# Nanobody recognition of the acetolactate synthase small subunit

The site considered here, on the small subunit of acetolactate synthase, poses a problem of mixed chemistry. A helix rich in lysine and arginine lies beside a loop and strand bearing hydrophobic and acidic side chains, and a binder must compensate for the water it strips from their polar groups. All structures and binding changes below are computational predictions, not observations.

Target: MKHTLSILLQNESGALMRVAGLFAARHCNIDSLTVAATRDPAVSQLTLVMHGADDTVEQIIKQTRKLVDVIEVSHPATVAP

Starting nanobody: EVQLLESGGGEVQPGGSLRLSCAASGFSVSTYDMSWYRQAPGKQREWVSTIEPSGDTEYAESVKGRFTISRDNAKNTLYLQMSSLRAEDTAVYYCAARIYIPSRGLFRKYWGQGTLVTVKP

The predicted pose of the binder on its target:
Amino acid sequence: MKHTLSILLQNESGALMRVAGLFAARHCNIDSLTVAATRDPAVSQLTLVMHGADDTVEQIIKQTRKLVDVIEVSHPATVAP
Amino acid sequence: EVQLLESGGGEVQPGGSLRLSCAASGFSVSTYDMSWYRQAPGKQREWVSTIEPSGDTEYAESVKGRFTISRDNAKNTLYLQMSSLRAEDTAVYYCAARIYIPSRGLFRKYWGQGTLVTVKP
Repeated sequence: MKHTLSILLQNESGALMRVAGLFAARHCNIDSLTVAATRDPAVSQLTLVMHGADDTVEQIIKQTRKLVDVIEVSHPATVAP
Repeated sequence: EVQLLESGGGEVQPGGSLRLSCAASGFSVSTYDMSWYRQAPGKQREWVSTIEPSGDTEYAESVKGRFTISRDNAKNTLYLQMSSLRAEDTAVYYCAARIYIPSRGLFRKYWGQGTLVTVKP
């Protein structure tokens, strides 16, 4: 099942690499990844698309929220392929 | 102005206890997720515990049963009670708050300066 995650990152060196590393450690393949500026220059918005079972995605969301650089993770919609 | 000021760090023997405090200003500790993180020498900062506005708590597996997160809404202060301390608990402990900023329409994570906890071998 296709999932789109919105992740707010504090702009710090290595922030994106730490998110990608978490997904790799959980064997979660990232289908696409887009980074965009926000109105706050200290914060970037990351849009991440992945496939996985709902339980797996819920767990990766919880783990992502615990990362130092991550301000928020939201799951605005489930998108079927 | 959001500020977080940690205190209560120090040296303890293995098996000892410490209570860390994080005095908050500029927001209420009951409104947002409040967390503790720690960073051991040469390691990445890692999550320790979170208390949600509901009062629900969560702990890293390595500290479950030994650490307790709490808050005092009247004093606007977050606490971490640490017991049965071990050498691997030696780290700088950081208070963090995930706060909604209406003027920016976004959440932002704020950090204290950290307080050092040393568990002597």

Numbering is sequential along each chain and follows no antibody scheme. Each variant edits the current lead, initially the starting nanobody, and is compared with it.

(1) E58R+R104W replaces Glu58 in CDR2 and Arg104 in CDR3, which form salt bridges with target Lys66 and Asp40, respectively. With these edits in place, the binder is predicted to underperform the current lead. No reliable pose emerges; losing both charge pairs is a plausible cause.

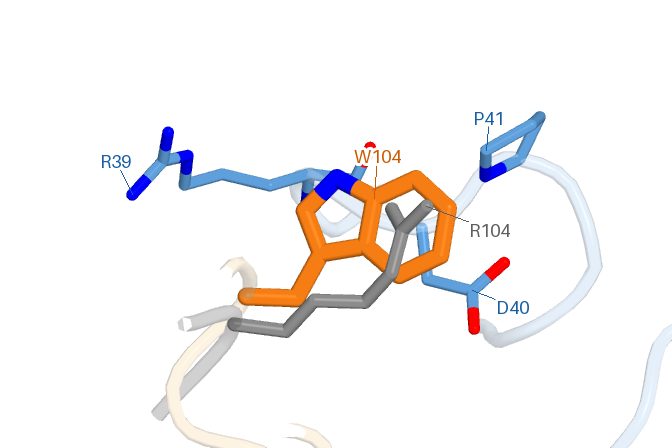
R104W near target Arg39, Asp40 and Pro41, with the old side chain gray, the new one orange and target residues blue. The close-ups each come from a single predicted structure, whose polar contacts are dashed; the text follows the consensus of the predictions, so the two can differ.

(2) D33Q+F107S alters Asp33 in CDR1, which has no steady contact, and Phe107 in CDR3, which rests against target Glu72. The complex is expected to form more readily, and this variant becomes the current lead. Gln33 finds no steady partner, Ser107 only grazes target Leu8, Val43 and Ile71, and binder Lys109 gains a backbone hydrogen bond to target Gln10. These contacts do not clearly explain the gain.

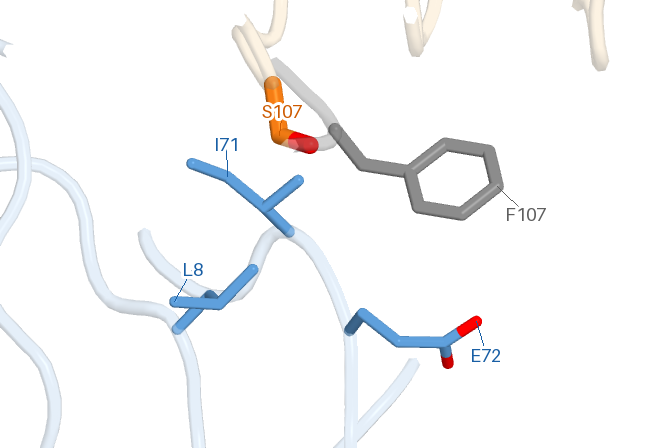
F107S beside target Leu8, Ile71 and Glu72.

(3) R98W replaces a CDR3 arginine that touches target Ile71 and pairs with Glu72. The prediction is an improvement, and the edit is retained. In a shifted pose, Trp98 hydrogen-bonds to the backbone of target Arg65 and lies against that residue and Val70 through Val73. Binder Gln33, Tyr37 and Glu52 gain contacts with the helix, while salt bridges to target Lys62 and Asp40 disappear. The broad ring probably helps by spanning helix and strand.

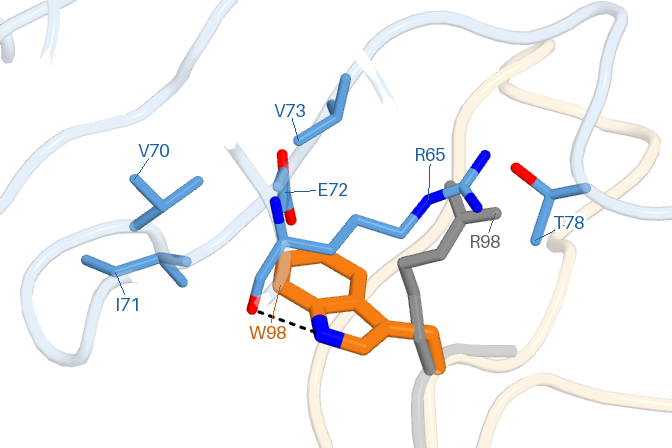
R98W among target Arg65 and Val70 through Val73, with the old binder laid onto the new pose.

(4) W98K exchanges that ring, seated between target Arg65 and the strand, for a flexible cation. The edit is modelled as destabilizing for binding. The pose shifts, Lys98 touches only target Ile71 and Glu72, and binder Gln33 and Tyr37 lose helix contacts, suggesting that a slender chain cannot replace the aromatic surface.

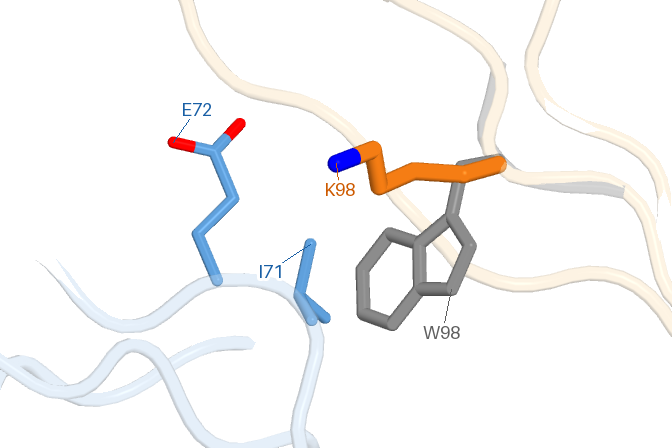
W98K near target Ile71 and Glu72, with the old binder laid onto the new pose.

(5) Q33L+S107K changes Gln33, which contacts target Arg65, and Ser107, whose backbone hydrogen-bonds to that of target Val73. The computed verdict is greatly reduced binding, without a dependable pose. Lysine may crowd the paired backbones, although Leu33 could also be responsible.

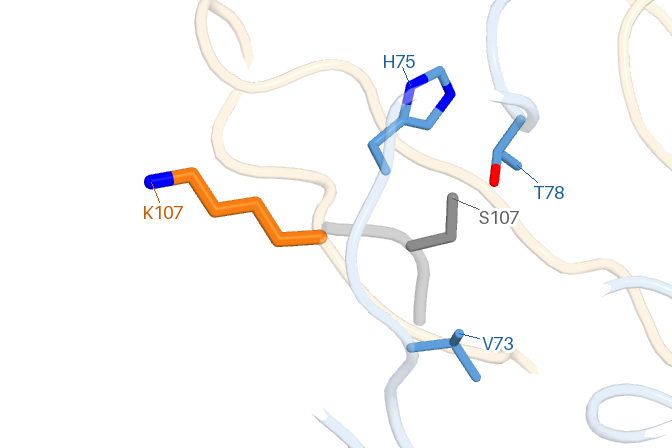
S107K laid onto the earlier pose, near target Val73, His75 and Thr78.

(6) Y100F+R108V edits CDR3 at Tyr100, which lies against target His75, and Arg108, which forms a salt bridge with target Glu72. The binder is predicted to roughly match the current lead, and the edits are not kept. Both new residues touch the same partners, without the salt bridge, while binder Leu106 and Ser107 gain strand contacts. The hydroxyl and charge thus seem dispensable, or their loss is compensated.

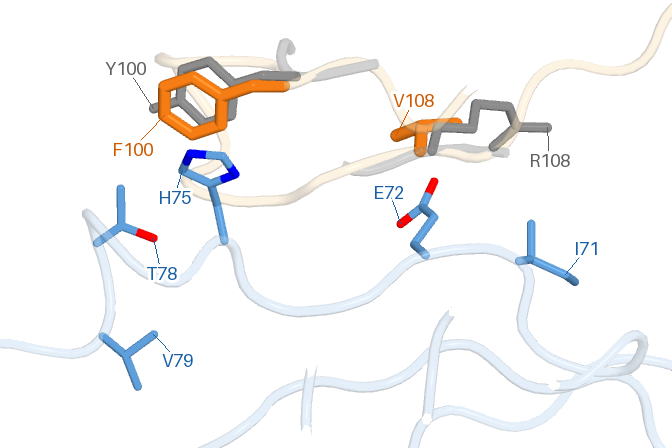
Y100F+R108V beside target Ile71, Glu72 and His75.

(7) Y100S+S107K removes the ring against target His75 and replaces the serine paired with target Val73. The complex is expected to form far less readily, and no pose is trustworthy. The recurrence of Lys107 casts suspicion on it, though it is never tested alone.

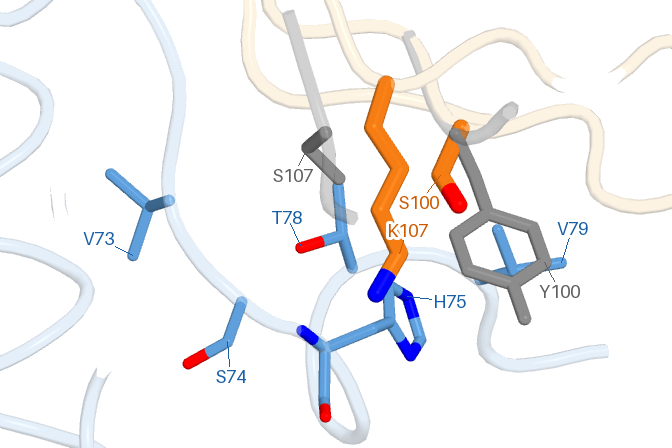
Y100S+S107K laid onto the earlier pose, near target Val73, Ser74 and His75.

(8) T31Y enlarges a CDR1 threonine with no steady target contact. The modelled result is a setback. Tyr31 likewise lacks a partner, so the contacts leave this loss unexplained.

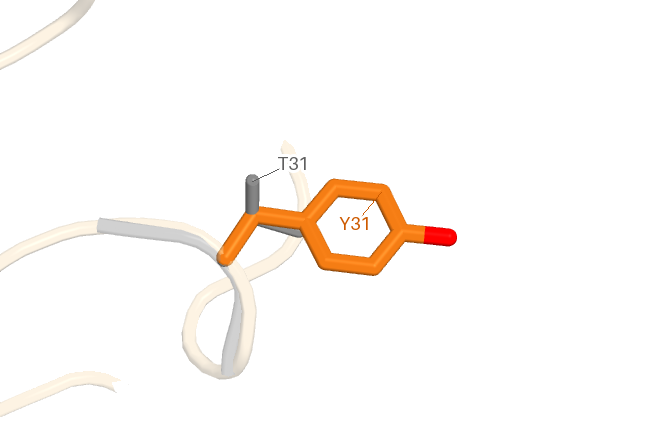
T31Y, with no target residue close enough to be drawn.

(9) E52R reverses the charge of a CDR2 residue lying against target Lys62. The edit is computed to be strongly destabilizing for binding. The binder cannot be placed reliably, plausibly because target Lys62 and Lys66 repel the arginine.

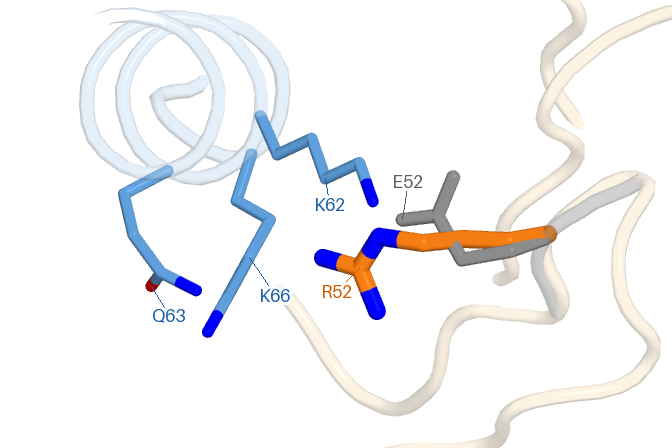
E52R laid onto the earlier pose, near target Lys62, Gln63 and Lys66.

(10) K109Y replaces a CDR3 lysine that hydrogen-bonds to the backbone of target Leu67, Val68 and Val70 and pairs its own backbone with target Ile71. The predicted verdict is sharply reduced binding, with no credible pose. An ammonium group can donate to several carbonyls at once, an arrangement tyrosine presumably cannot reproduce.

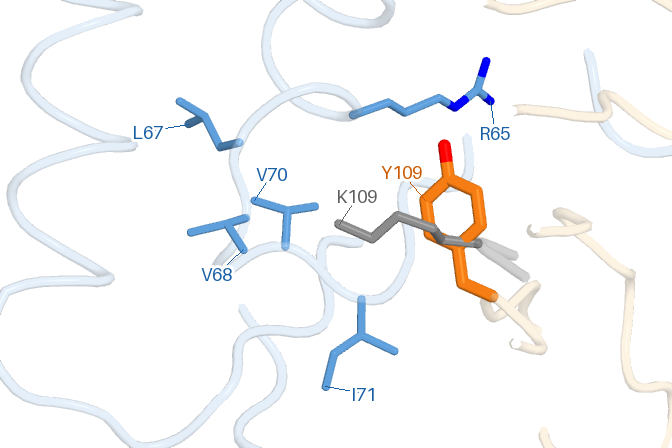
K109Y beside target Leu67, Val68, Val70 and Ile71.

(11) L106Y+S107G changes CDR3 Leu106, resting on target Glu72, and Ser107, paired with target Val73. With both in place, the modelled binder falls far below the current lead and has no settled pose. Glycine can still make backbone hydrogen bonds but may loosen the loop; alternatively, tyrosine may fit poorly.

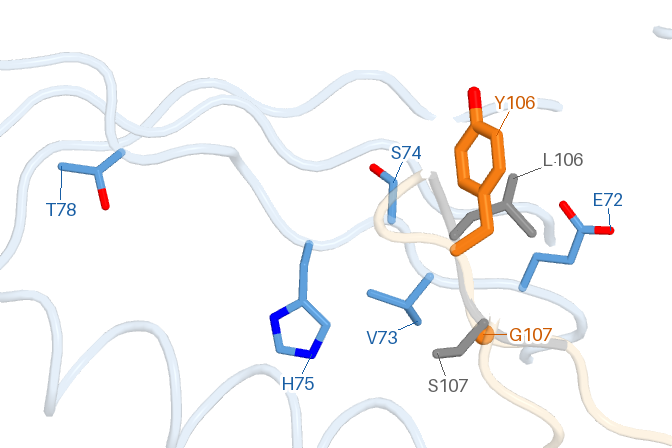
L106Y+S107G along target Glu72 through His75.

(12) Y100L+K109E replaces the ring on target His75 and the lysine bonded to the target loop. The complex is predicted to form much less readily, and its geometry is uncertain. A carboxylate facing carbonyl oxygens is probably unfavorable, though Leu100 may contribute.

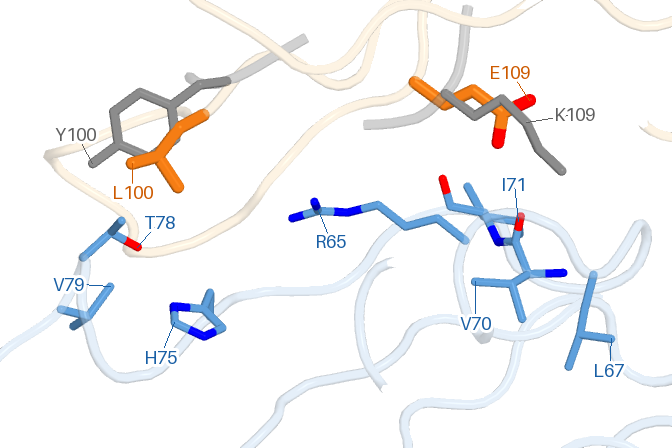
Y100L+K109E near target Leu67, Val70, Ile71 and His75.

(13) W98T substitutes a small branched residue for the ring spanning target Arg65 and Val70 through Val73. The computed result is a large setback. Thr98 reaches only target Ile71, and the shifted binder trades helix contacts for others at target Leu8, Asp40 and Glu72. Threonine appears too small to hold helix and strand together.

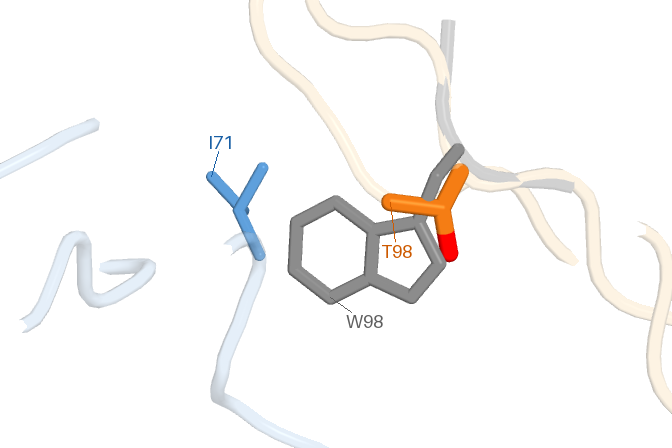
W98T near target Ile71, with the old binder laid onto the new pose.

(14) W98F+G105R alters the same tryptophan and CDR3 Gly105, whose backbone pairs with target His75. The pair is predicted to stabilize binding and is carried forward. Phe98 keeps most of the packing without the hydrogen bond, and Arg105 merely brushes target Ser74 and His75. Binder Gln33 gains a hydrogen bond to the backbone of target Lys62, and binder Thr50 meets target Lys66. Aromatic packing seems to matter more than the indole hydrogen bond, but neither edit can be credited alone.

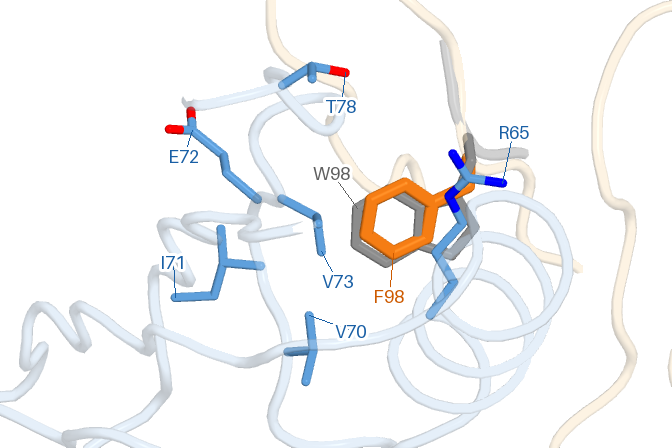
W98F among target Arg65 and Val70 through Val73.

(15) E52I+L106F changes the residues lying against target Lys62 and Glu72, respectively. The modelled verdict is reduced binding. Ile52 still touches target Lys62 and Phe106 extends across target Glu72, Val73 and Ser74, while binder Thr50 leaves target Lys66. The contacts offer no clear reason for the decline.

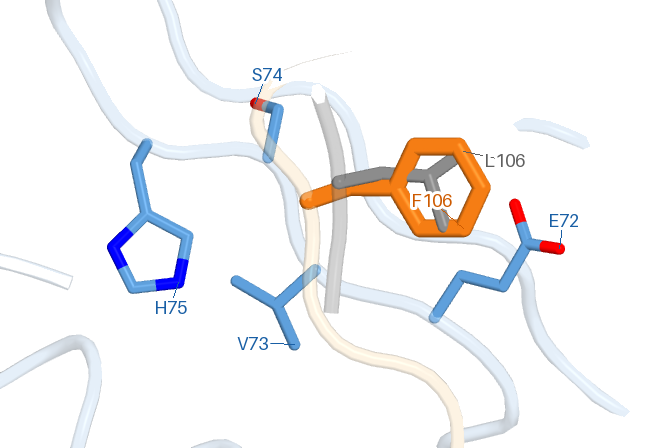
L106F along target Glu72 through His75.

(16) Y100F+K109Y edits the tyrosine on target His75 and the lysine bonded to the backbone of target Leu67 and Val70. The binder is predicted to underperform the current lead severely, with no reliable placement. Tyr109 is the likely cause, since it is damaging alone, whereas Phe100 is tolerated in variant 6.

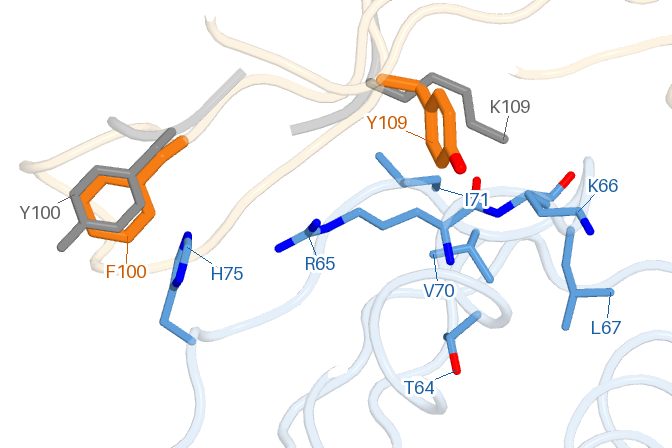
Y100F+K109Y laid onto the earlier pose, near target Leu67, Val70, Ile71 and His75.

(17) S107W+K109L replaces Ser107, hydrogen-bonded to target Val73 and His75, and Lys109, bonded to target Leu67, Val70 and Ile71. The complex is expected to form far less readily. No convincing pose remains, perhaps because leucine offers the carbonyls no side-chain donor and tryptophan crowds the strand.

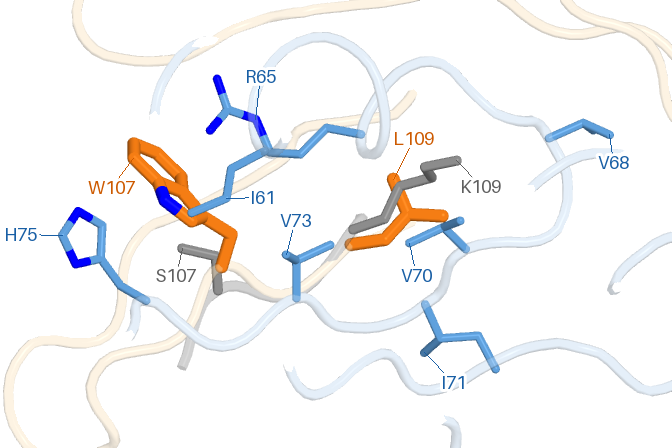
S107W+K109L near target Val68, Val70, Ile71, Val73 and His75.

(18) E52F places a ring where glutamate touches target Lys62. The prediction is an improvement, and the edit is retained. Phe52 keeps that contact, while binder Gln33, Phe98 and Tyr100 gain interactions with target Arg65, Ile71 and Pro81, respectively; binder Thr50 and Trp111 lose theirs. An aromatic face may suit both the hydrocarbon stem and the charged tip of lysine.

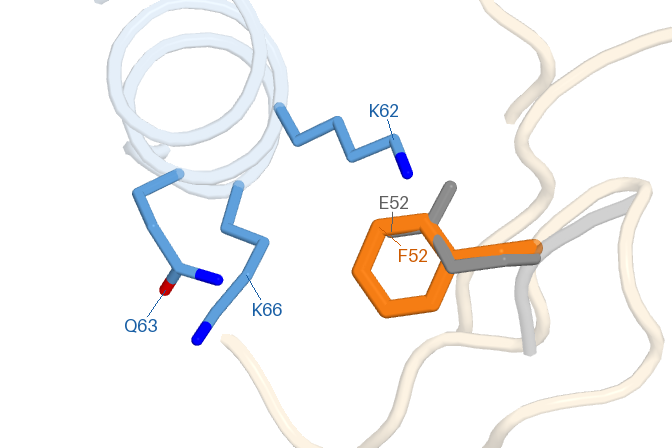
E52F beside target Lys62, Gln63 and Lys66.

The best design overall carries D33Q+E52F+R98F+G105R+F107S and is predicted to bind far better than the starting nanobody.

Final nanobody: EVQLLESGGGEVQPGGSLRLSCAASGFSVSTYQMSWYRQAPGKQREWVSTIFPSGDTEYAESVKGRFTISRDNAKNTLYLQMSSLRAEDTAVYYCAAFIYIPSRRLSRKYWGQGTLVTVKP

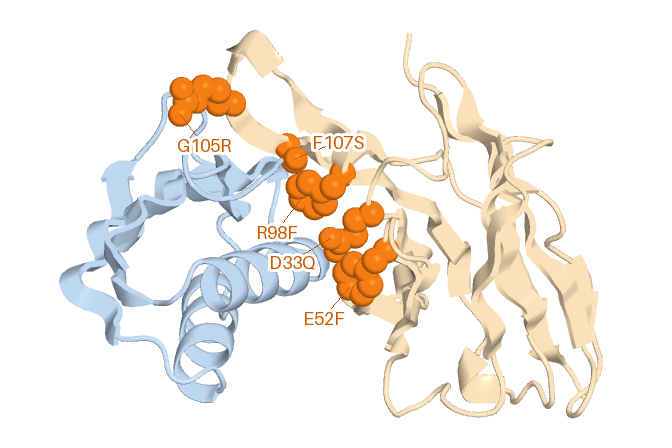
The final complex, with the target pale blue, the binder pale orange and side chains that differ from the start as orange spheres.

The predictions favor a binder that engages helix, loop and strand together. Binder position 98 is best served by an aromatic ring between target Arg65 and the strand, position 109 by lysine donating to the loop carbonyls, and position 52 by phenylalanine against target Lys62. Serine appears to suit position 107, where CDR3 pairs with the target backbone, and a ring to suit position 100, although both inferences rest on combined edits. Binder Gln33, Tyr37, Trp47 and Glu58 support the helix contact, while Arg104 and Arg108 pair with target Glu72. The predictions argue against small or cationic residues at 98, arginine at 52, tyrosine at 31 and replacing Lys109, and they give no assurance that added hydrophobic contact will help by itself.